# Single-residue replacements in a minibinder against an Oscillospiraceae peptidase

Target, a peptidase S24/S26A/S26B/S26C domain-containing protein from unclassified Oscillospiraceae (possibly a single domain): MVKAIPTDEYFSLVREQLSVQGKAFVRVTGNSMQPLLYHLRDGAVIVPPAKIRVGDIVLYDRQNGRFALHRVIWKGKTSFKMAGDNQYYIDKNLNYDQIVGVVSEIERKGKRISCNSFGLRLYSFWVIVITGPRIFIHKAAAKIKSIMFHSGGKAKKGDQ

Starting minibinder, 90 residues: EEIKAEFLIYDDDYGDEYILSIRIDPKKRKVYVKAYLMEGPGGGVRPFDLKKSKNEKLKEKIKKFVKKVIKVLKKHGKLPENSEYEIVFL

Predicted complex (target, then binder):
Amino acid sequence: MVKAIPTDEYFSLVREQLSVQGKAFVRVTGNSMQPLLYHLRDGAVIVPPAKIRVGDIVLYDRQNGRFALHRVIWKGKTSFKMAGDNQYYIDKNLNYDQIVGVVSEIERKGKRISCNSFGLRLYSFWVIVITGPRIFIHKAAAKIKSIMFHSGGKAKKGDQ
Amino acid sequence: EEIKAEFLIYDDDYGDEYILSIRIDPKKRKVYVKAYLMEGPGGGVRPFDLKKSKNEKLKEKIKKFVKKVIKVLKKHGKLPENSEYEIVFL
Repeated sequence: MVKAIPTDEYFSLVREQLSVQGKAFVRVTGNSMQPLLYHLRDGAVIVPPAKIRVGDIVLYDRQNGRFALHRVIWKGKTSFKMAGDNQYYIDKNLNYDQIVGVVSEIERKGKRISCNSFGLRLYSFWVIVITGPRIFIHKAAAKIKSIMFHSGGKAKKGDQ
Repeated sequence: EEIKAEFLIYDDDYGDEYILSIRIDPKKRKVYVKAYLMEGPGGGVRPFDLKKSKNEKLKEKIKKFVKKVIKVLKKHGKLPENSEYEIVFL
């Protein structure tokens, strides 16, 4: 049985690599960045954070033992917002100081792709544009399902 | 139970970048290390024969980093403090 290195130990080493060599590699875990990045299939090369831009993918330390690899969708003077490409909520009021690194390249299906490439820049633009509508549609669909299930559960009310 | 992790290692002499796959076996007291070469910008990521490589400076950098990984795991109680590990290049 093989398990992943524990999260805190792993990211302490990642932070050190960012400091010493200016780059680190992280294997994608979870499904929040689909369809671009898949769990354990794909990875990301990160660099130390500098001025982040809307559309950048950041490694964020939630400071609760959890880390997130998500896309910046809005930035303000003192805080920013991010969302996973496959996520149905927006992480708000995020602290710039908690950014561990910014993705400069992805390793996707065994190929290196720069985040500055035209294809990924276009992809990130469209993902940002559809984030609001996508979340709205998902929540509306969930609400409709809830209403239909409650109405379909009419058997409880109509079990005379 | 084995512990697996992946890290980036940069070879300053040749400008090459490698993804290291590290697998620690606490029972056998071995650490298996496999390298994948990240070919130039826009290129592929392919297995690199670390065992047959003549790049001794790179191998020493990798050994030093693996020892650091083990040290961090010992510090946090994930490996026995008094354990010694043989590094095996694949």

All structures and binding effects described here were computed rather than measured. In the starting model, the binder's first strand paired with the target's N-terminal segment and continued toward target K23 to F25. The binder's first helix lay against the target helix bearing E9, L13 and Q17, while other strands and a loop reached target R112. Each mutant was compared with the parent sequence, meaning the best design at that point.

## F to S at position 65

On a first pass, this replacement seemed to hurt predicted binding severely, and it was discarded. F65, in the binder's first helix, had packed against target Q17. The mutant could not be placed reliably on the target, perhaps because small, polar serine left a gap where the ring had supported the helix.

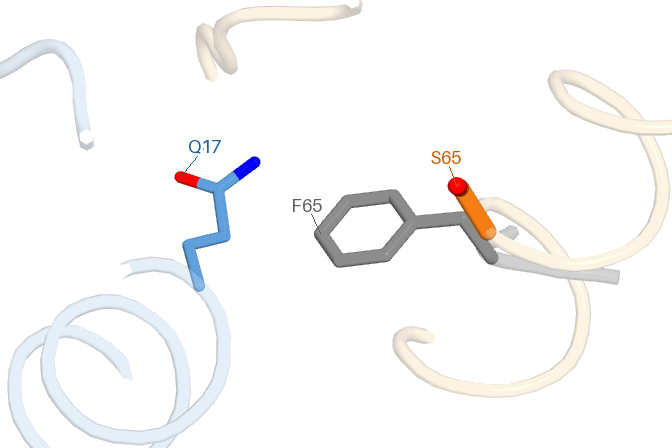
F to S at binder position 65 near target Q17, with the old side chain gray, the new one orange and target residues blue. Here and below, any dashes link polar atoms that lie close in one sampled model; the discussion ignores those that don't recur across predictions.

## E to A at position 39

With this replacement, the parent sequence was roughly matched as a predicted binder, and it stayed in place. This loop residue hydrogen-bonded to target R112 through its backbone, which alanine did equally, so the acidic side chain appeared dispensable.

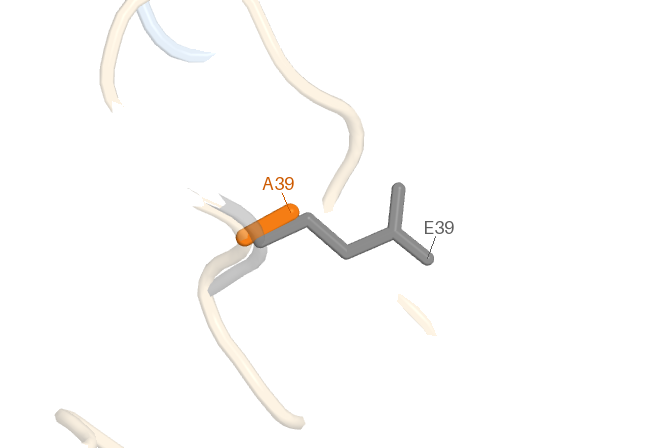
E to A at binder position 39, with no target residue near enough to draw.

## K to R at position 4

This replacement likely made binding neither tighter nor looser and was not adopted. In the first strand, lysine and arginine each packed against target V2 and formed backbone hydrogen bonds with target K3 and I5. Exchanging long, basic side chains left that pairing intact.

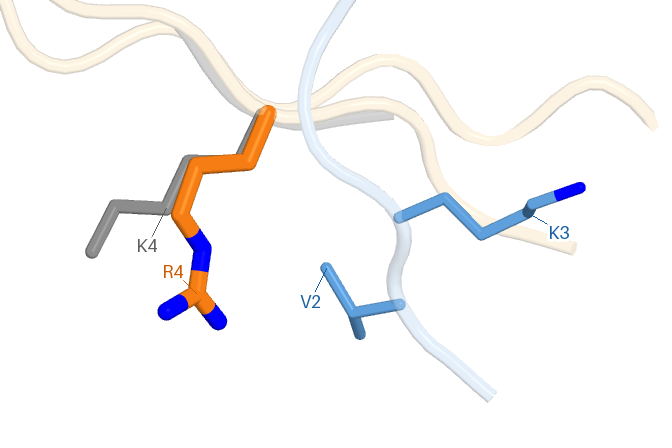
K to R at binder position 4, beside target V2 and K3.

## K to W at position 68

The predicted interface was worse than that of the parent sequence, so lysine stayed. From the first helix, K68 had packed against target L13 and E16 and formed a salt bridge with E16. Tryptophan touched and hydrogen-bonded to E16, but lost the charge pairing and the L13 contact, which probably explained the decline.

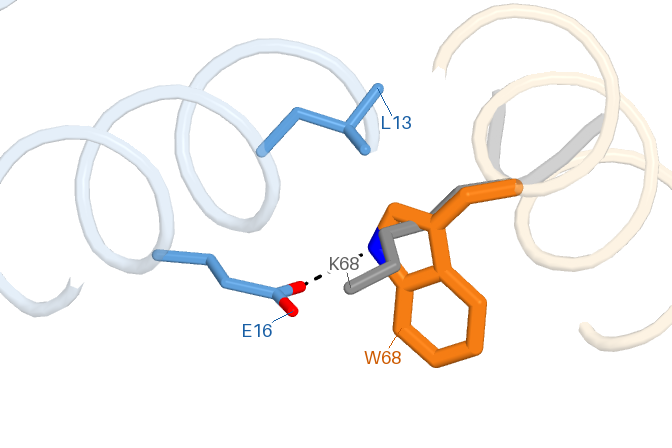
K to W at binder position 68, beside target L13 and E16.

## M to S at position 38

This replacement seemed neutral for predicted binding and was set aside. M38, in the third strand, had packed against target V45 and R112; serine hydrogen-bonded to R112 instead. Binder L8 picked up target V45, and binder G42 gained a backbone bond with R112. Meanwhile, binder E6 and E39 lost backbone bonds to target Y10 and R112, respectively, and binder E17 neared the like-charged target E105. Gains and losses may have cancelled.

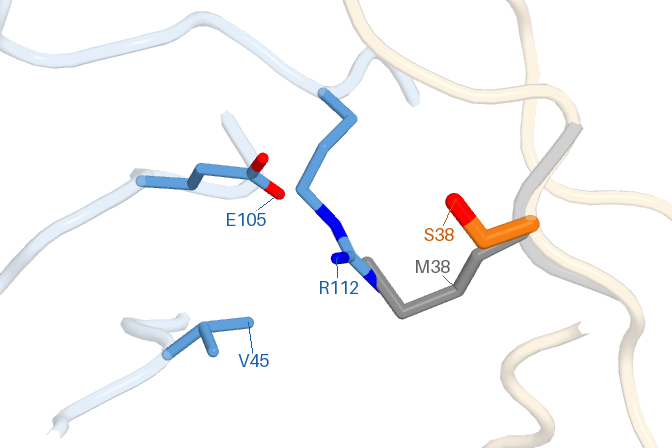
M to S at binder position 38, with target V45, E105 and R112.

## K to H at position 78

The mutant outperformed the parent sequence as a predicted binder and took its place. In the loop after the first helix, K78 had touched only target P6. Histidine packed against P6 and target E9, although binder L73 lost its E9 contact. A compact ring may have fitted the start of the target helix better than a flexible chain.

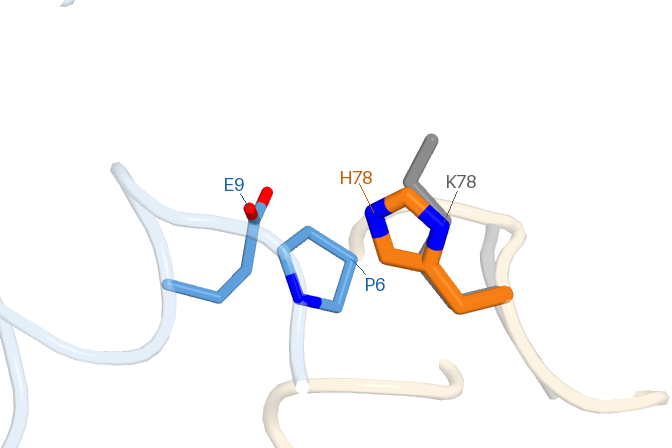
K to H at binder position 78, beside target P6 and E9.

## F to I at position 7

This replacement likely made binding much looser and was rejected. F7, in the first strand, had rested against target Y10, L13 and Q17. No dependable complex was obtained with isoleucine, suggesting that a shorter, β-branched side chain could not substitute for the flat ring along this helix face.

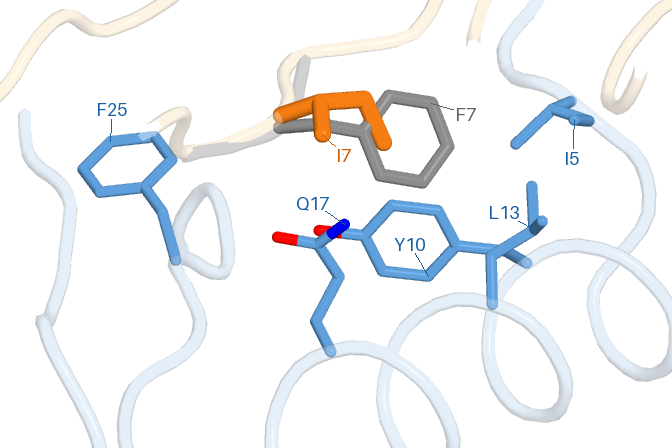
F to I at binder position 7, with target I5, Y10, L13, Q17 and F25.

## E to R at position 2

The predicted interface was about equal to that of the parent sequence, which was retained. Either residue, early in the first strand, made backbone hydrogen bonds with target M1 and K3 and packed against target V2. Charge reversal was probably tolerated because none of these contacts required a charge.

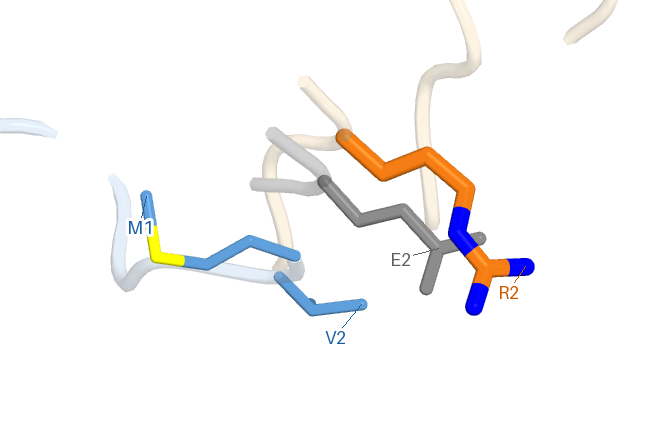
E to R at binder position 2, beside target M1 and V2.

## E to D at position 6

This replacement appeared to leave predicted binding unchanged and was not kept. In the first strand, aspartate preserved glutamate's backbone bond to target Y10, packing on target F25 and salt bridge with target R27. It also packed against R27, while binder A5 and I19 reached target Y10 and E107, respectively, without evident benefit. Either acid apparently suited the neighboring arginine.

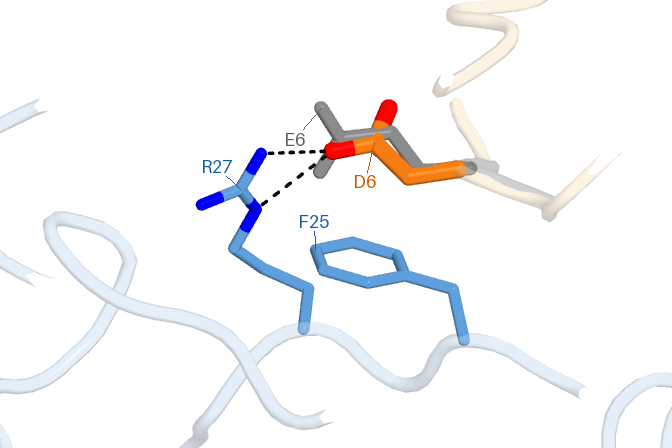
E to D at binder position 6, beside target F25 and R27.

## A to G at position 5

With glycine here, the parent sequence was surpassed in predicted binding, and the mutant succeeded it. A5, in the first strand, had packed against target I5, which glycine only grazed. Binder F7 gained contact with I5, while binder L73 lost it. Removing the methyl group may have let F7 settle closer, though the contacts did not fully explain the gain.

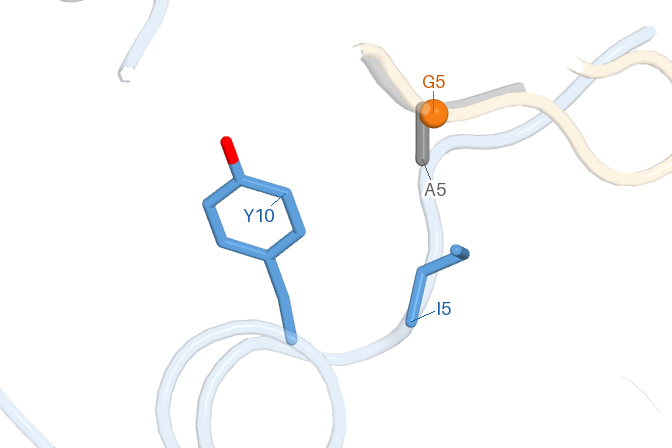
A to G at binder position 5, near target I5 and Y10.

## F to Y at position 7

This replacement likely loosened binding, and phenylalanine stayed. Tyrosine kept the packing against target I5, Y10, L13 and Q17, reached target V14 and hydrogen-bonded to the backbone of target Y10. These additions did not account for the decline. Possibly the hydroxyl crowded a largely nonpolar site or was costly to bury there.

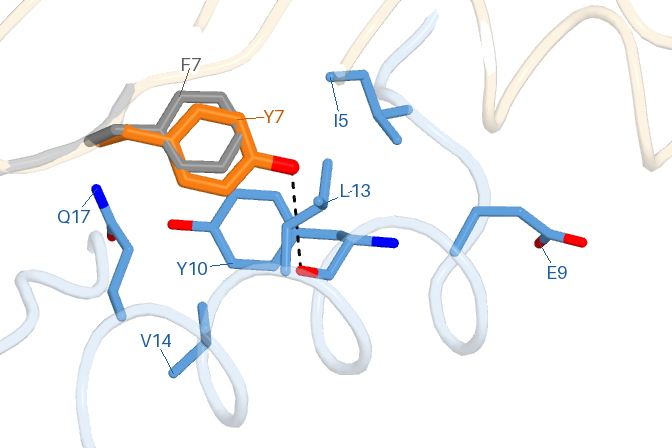
F to Y at binder position 7, with target I5, E9, Y10, L13, V14 and Q17.

## L to K at position 8

The predicted interface was far worse than that of the parent sequence, and the mutant was dropped. L8, in the first strand, had packed against target K23, A24 and F25, with backbone bonds to target Q17 and Q21. Lysine left the binding mode uncertain, plausibly because it put a positive charge on a nonpolar patch beside K23.

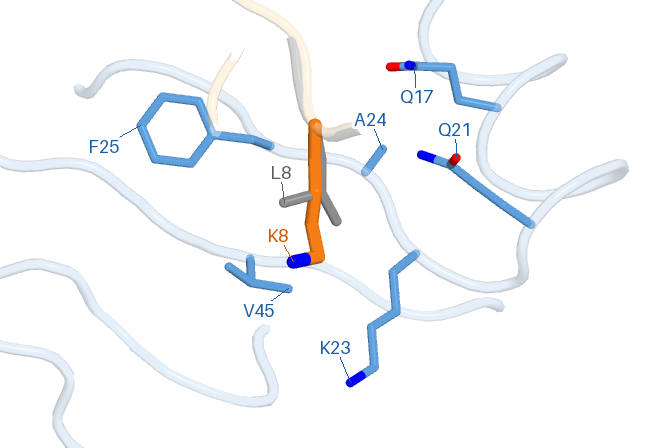
L to K at binder position 8, with target Q17, Q21, K23, A24, F25 and V45.

## E to D at position 17

This replacement seemed to help predicted binding, and the mutant became the parent sequence. In the second strand, either acid formed salt bridges with target K23 and R112 while lying near the like-charged target E105. Aspartate also packed against K23, as binder Y10 now did. The shorter side chain may have allowed a closer fit around that lysine without sacrificing charge pairing.

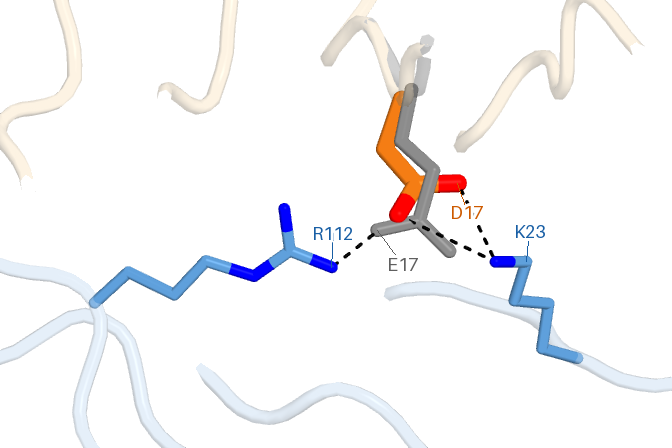
E to D at binder position 17, with target K23 and R112.

## L to W at position 8

Against this mutant, the parent sequence remained the better predicted binder and was kept. Tryptophan retained leucine's contacts and reached target V45, but target K23 lost its salt bridge with binder D17 and its packing with binder Y10. Binder E1 also lost a salt bridge with target K3. The bulky ring may have disturbed the arrangement around K23.

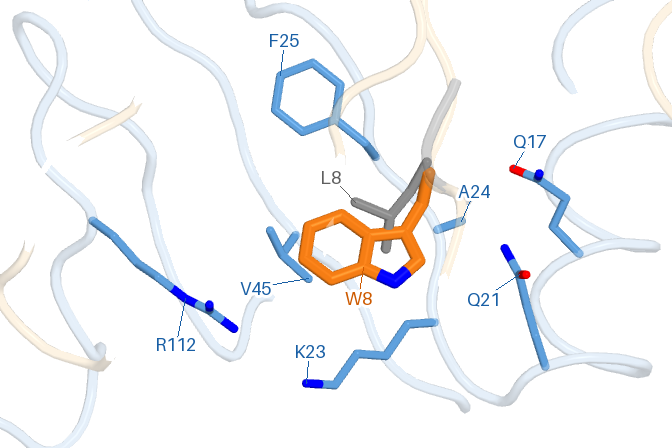
L to W at binder position 8, with target Q17, Q21, K23, A24, F25, V45 and R112.

## F to L at position 7

This replacement likely weakened binding and was not adopted. Leucine still touched target Y10 and L13 but no longer reached target I5 or Q17. Binder K68 lost contact with L13, and binder E1 its salt bridge with target K3. Together with the isoleucine and tyrosine mutants, this suggested that the site preferred phenylalanine's particular shape.

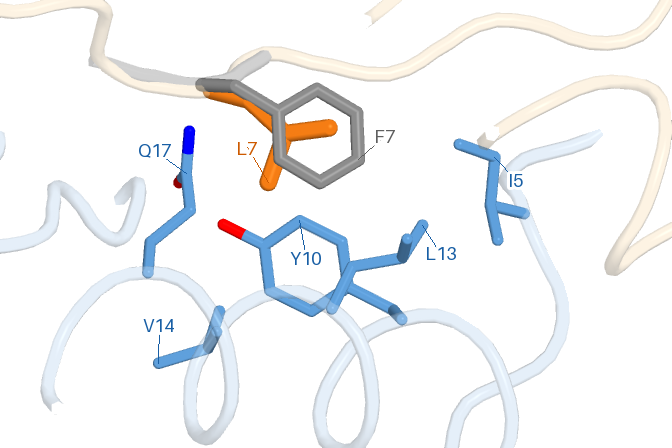
F to L at binder position 7, with target I5, Y10, L13, V14 and Q17.

## E to N at position 39

The predicted interface was comparable to that of the parent sequence, so glutamate stayed. Asparagine preserved the loop's backbone bond to target R112, as alanine had, again suggesting that the side chain contributed little.

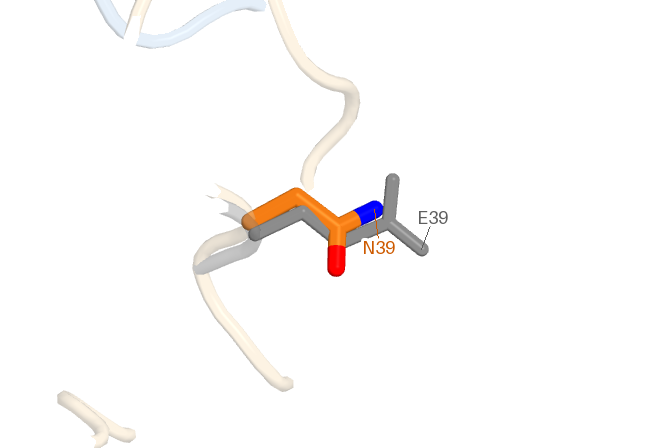
E to N at binder position 39, with no target residue close enough to show.

## E to V at position 2

This replacement seemed to make little difference to predicted binding and was not carried forward. Valine kept the backbone bonds with target M1 and K3 and the packing against target V2. Acidic, basic and nonpolar residues thus all appeared compatible with this strand pairing.

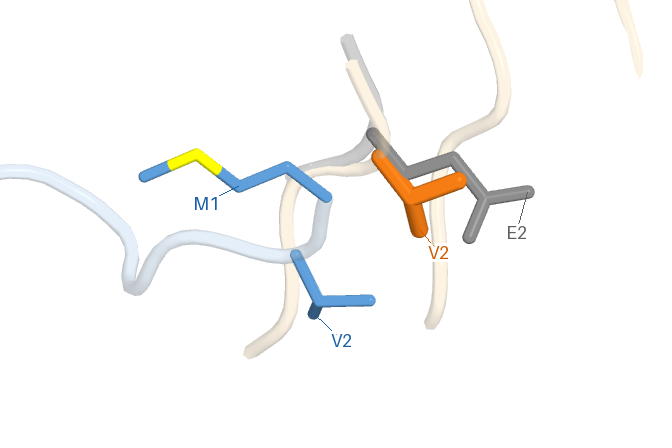
E to V at binder position 2, near target M1 and V2.

## Y to F at position 10

The mutant roughly matched the parent sequence in predicted binding and did not displace it. Like tyrosine at this first-strand position, phenylalanine packed against target Q21 and K23 and bonded to Q21 through its backbone, so the hydroxyl appeared unnecessary. Binder E1 lost its salt bridge with target K3 at no apparent cost.

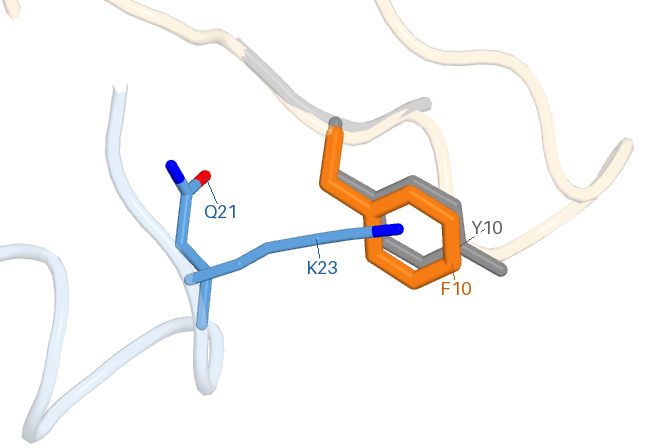
Y to F at binder position 10, beside target Q21 and K23.

## Final design

The best design combined K to H at position 78, A to G at position 5 and E to D at position 17. Its interface was confidently modelled, and it was predicted to bind far better than the starting design.

Final sequence: EEIKGEFLIYDDDYGDDYILSIRIDPKKRKVYVKAYLMEGPGGGVRPFDLKKSKNEKLKEKIKKFVKKVIKVLKKHGHLPENSEYEIVFL

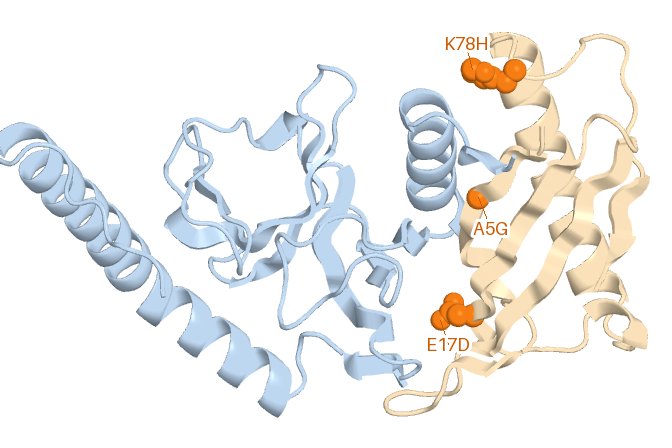
The final complex, with the target pale blue, the binder pale orange and side chains that differ from the start as orange spheres.

## What the predictions favored for this target

The predictions favored a binder strand paired with the target's N-terminus and anchored by nonpolar side chains: phenylalanine at position 7 against target I5, Y10, L13 and Q17, and leucine at position 8 against target K23 to F25. Along the target helix, they favored binder F65 at Q17, binder K68 opposite E16 and binder H78 at P6 and E9. Glycine was preferred at position 5, and aspartate at position 17 near target K23 and R112. Either acid served at position 6, facing target R27.

Binder positions 2, 4 and 39, which hydrogen-bonded through the backbone, tolerated the replacements tried, as did positions 10 and 38. The predictions argued against aliphatic residues or tyrosine at position 7, positive charge or extra bulk at position 8, a small polar residue at position 65, and trading the salt bridge at position 68 for a large ring.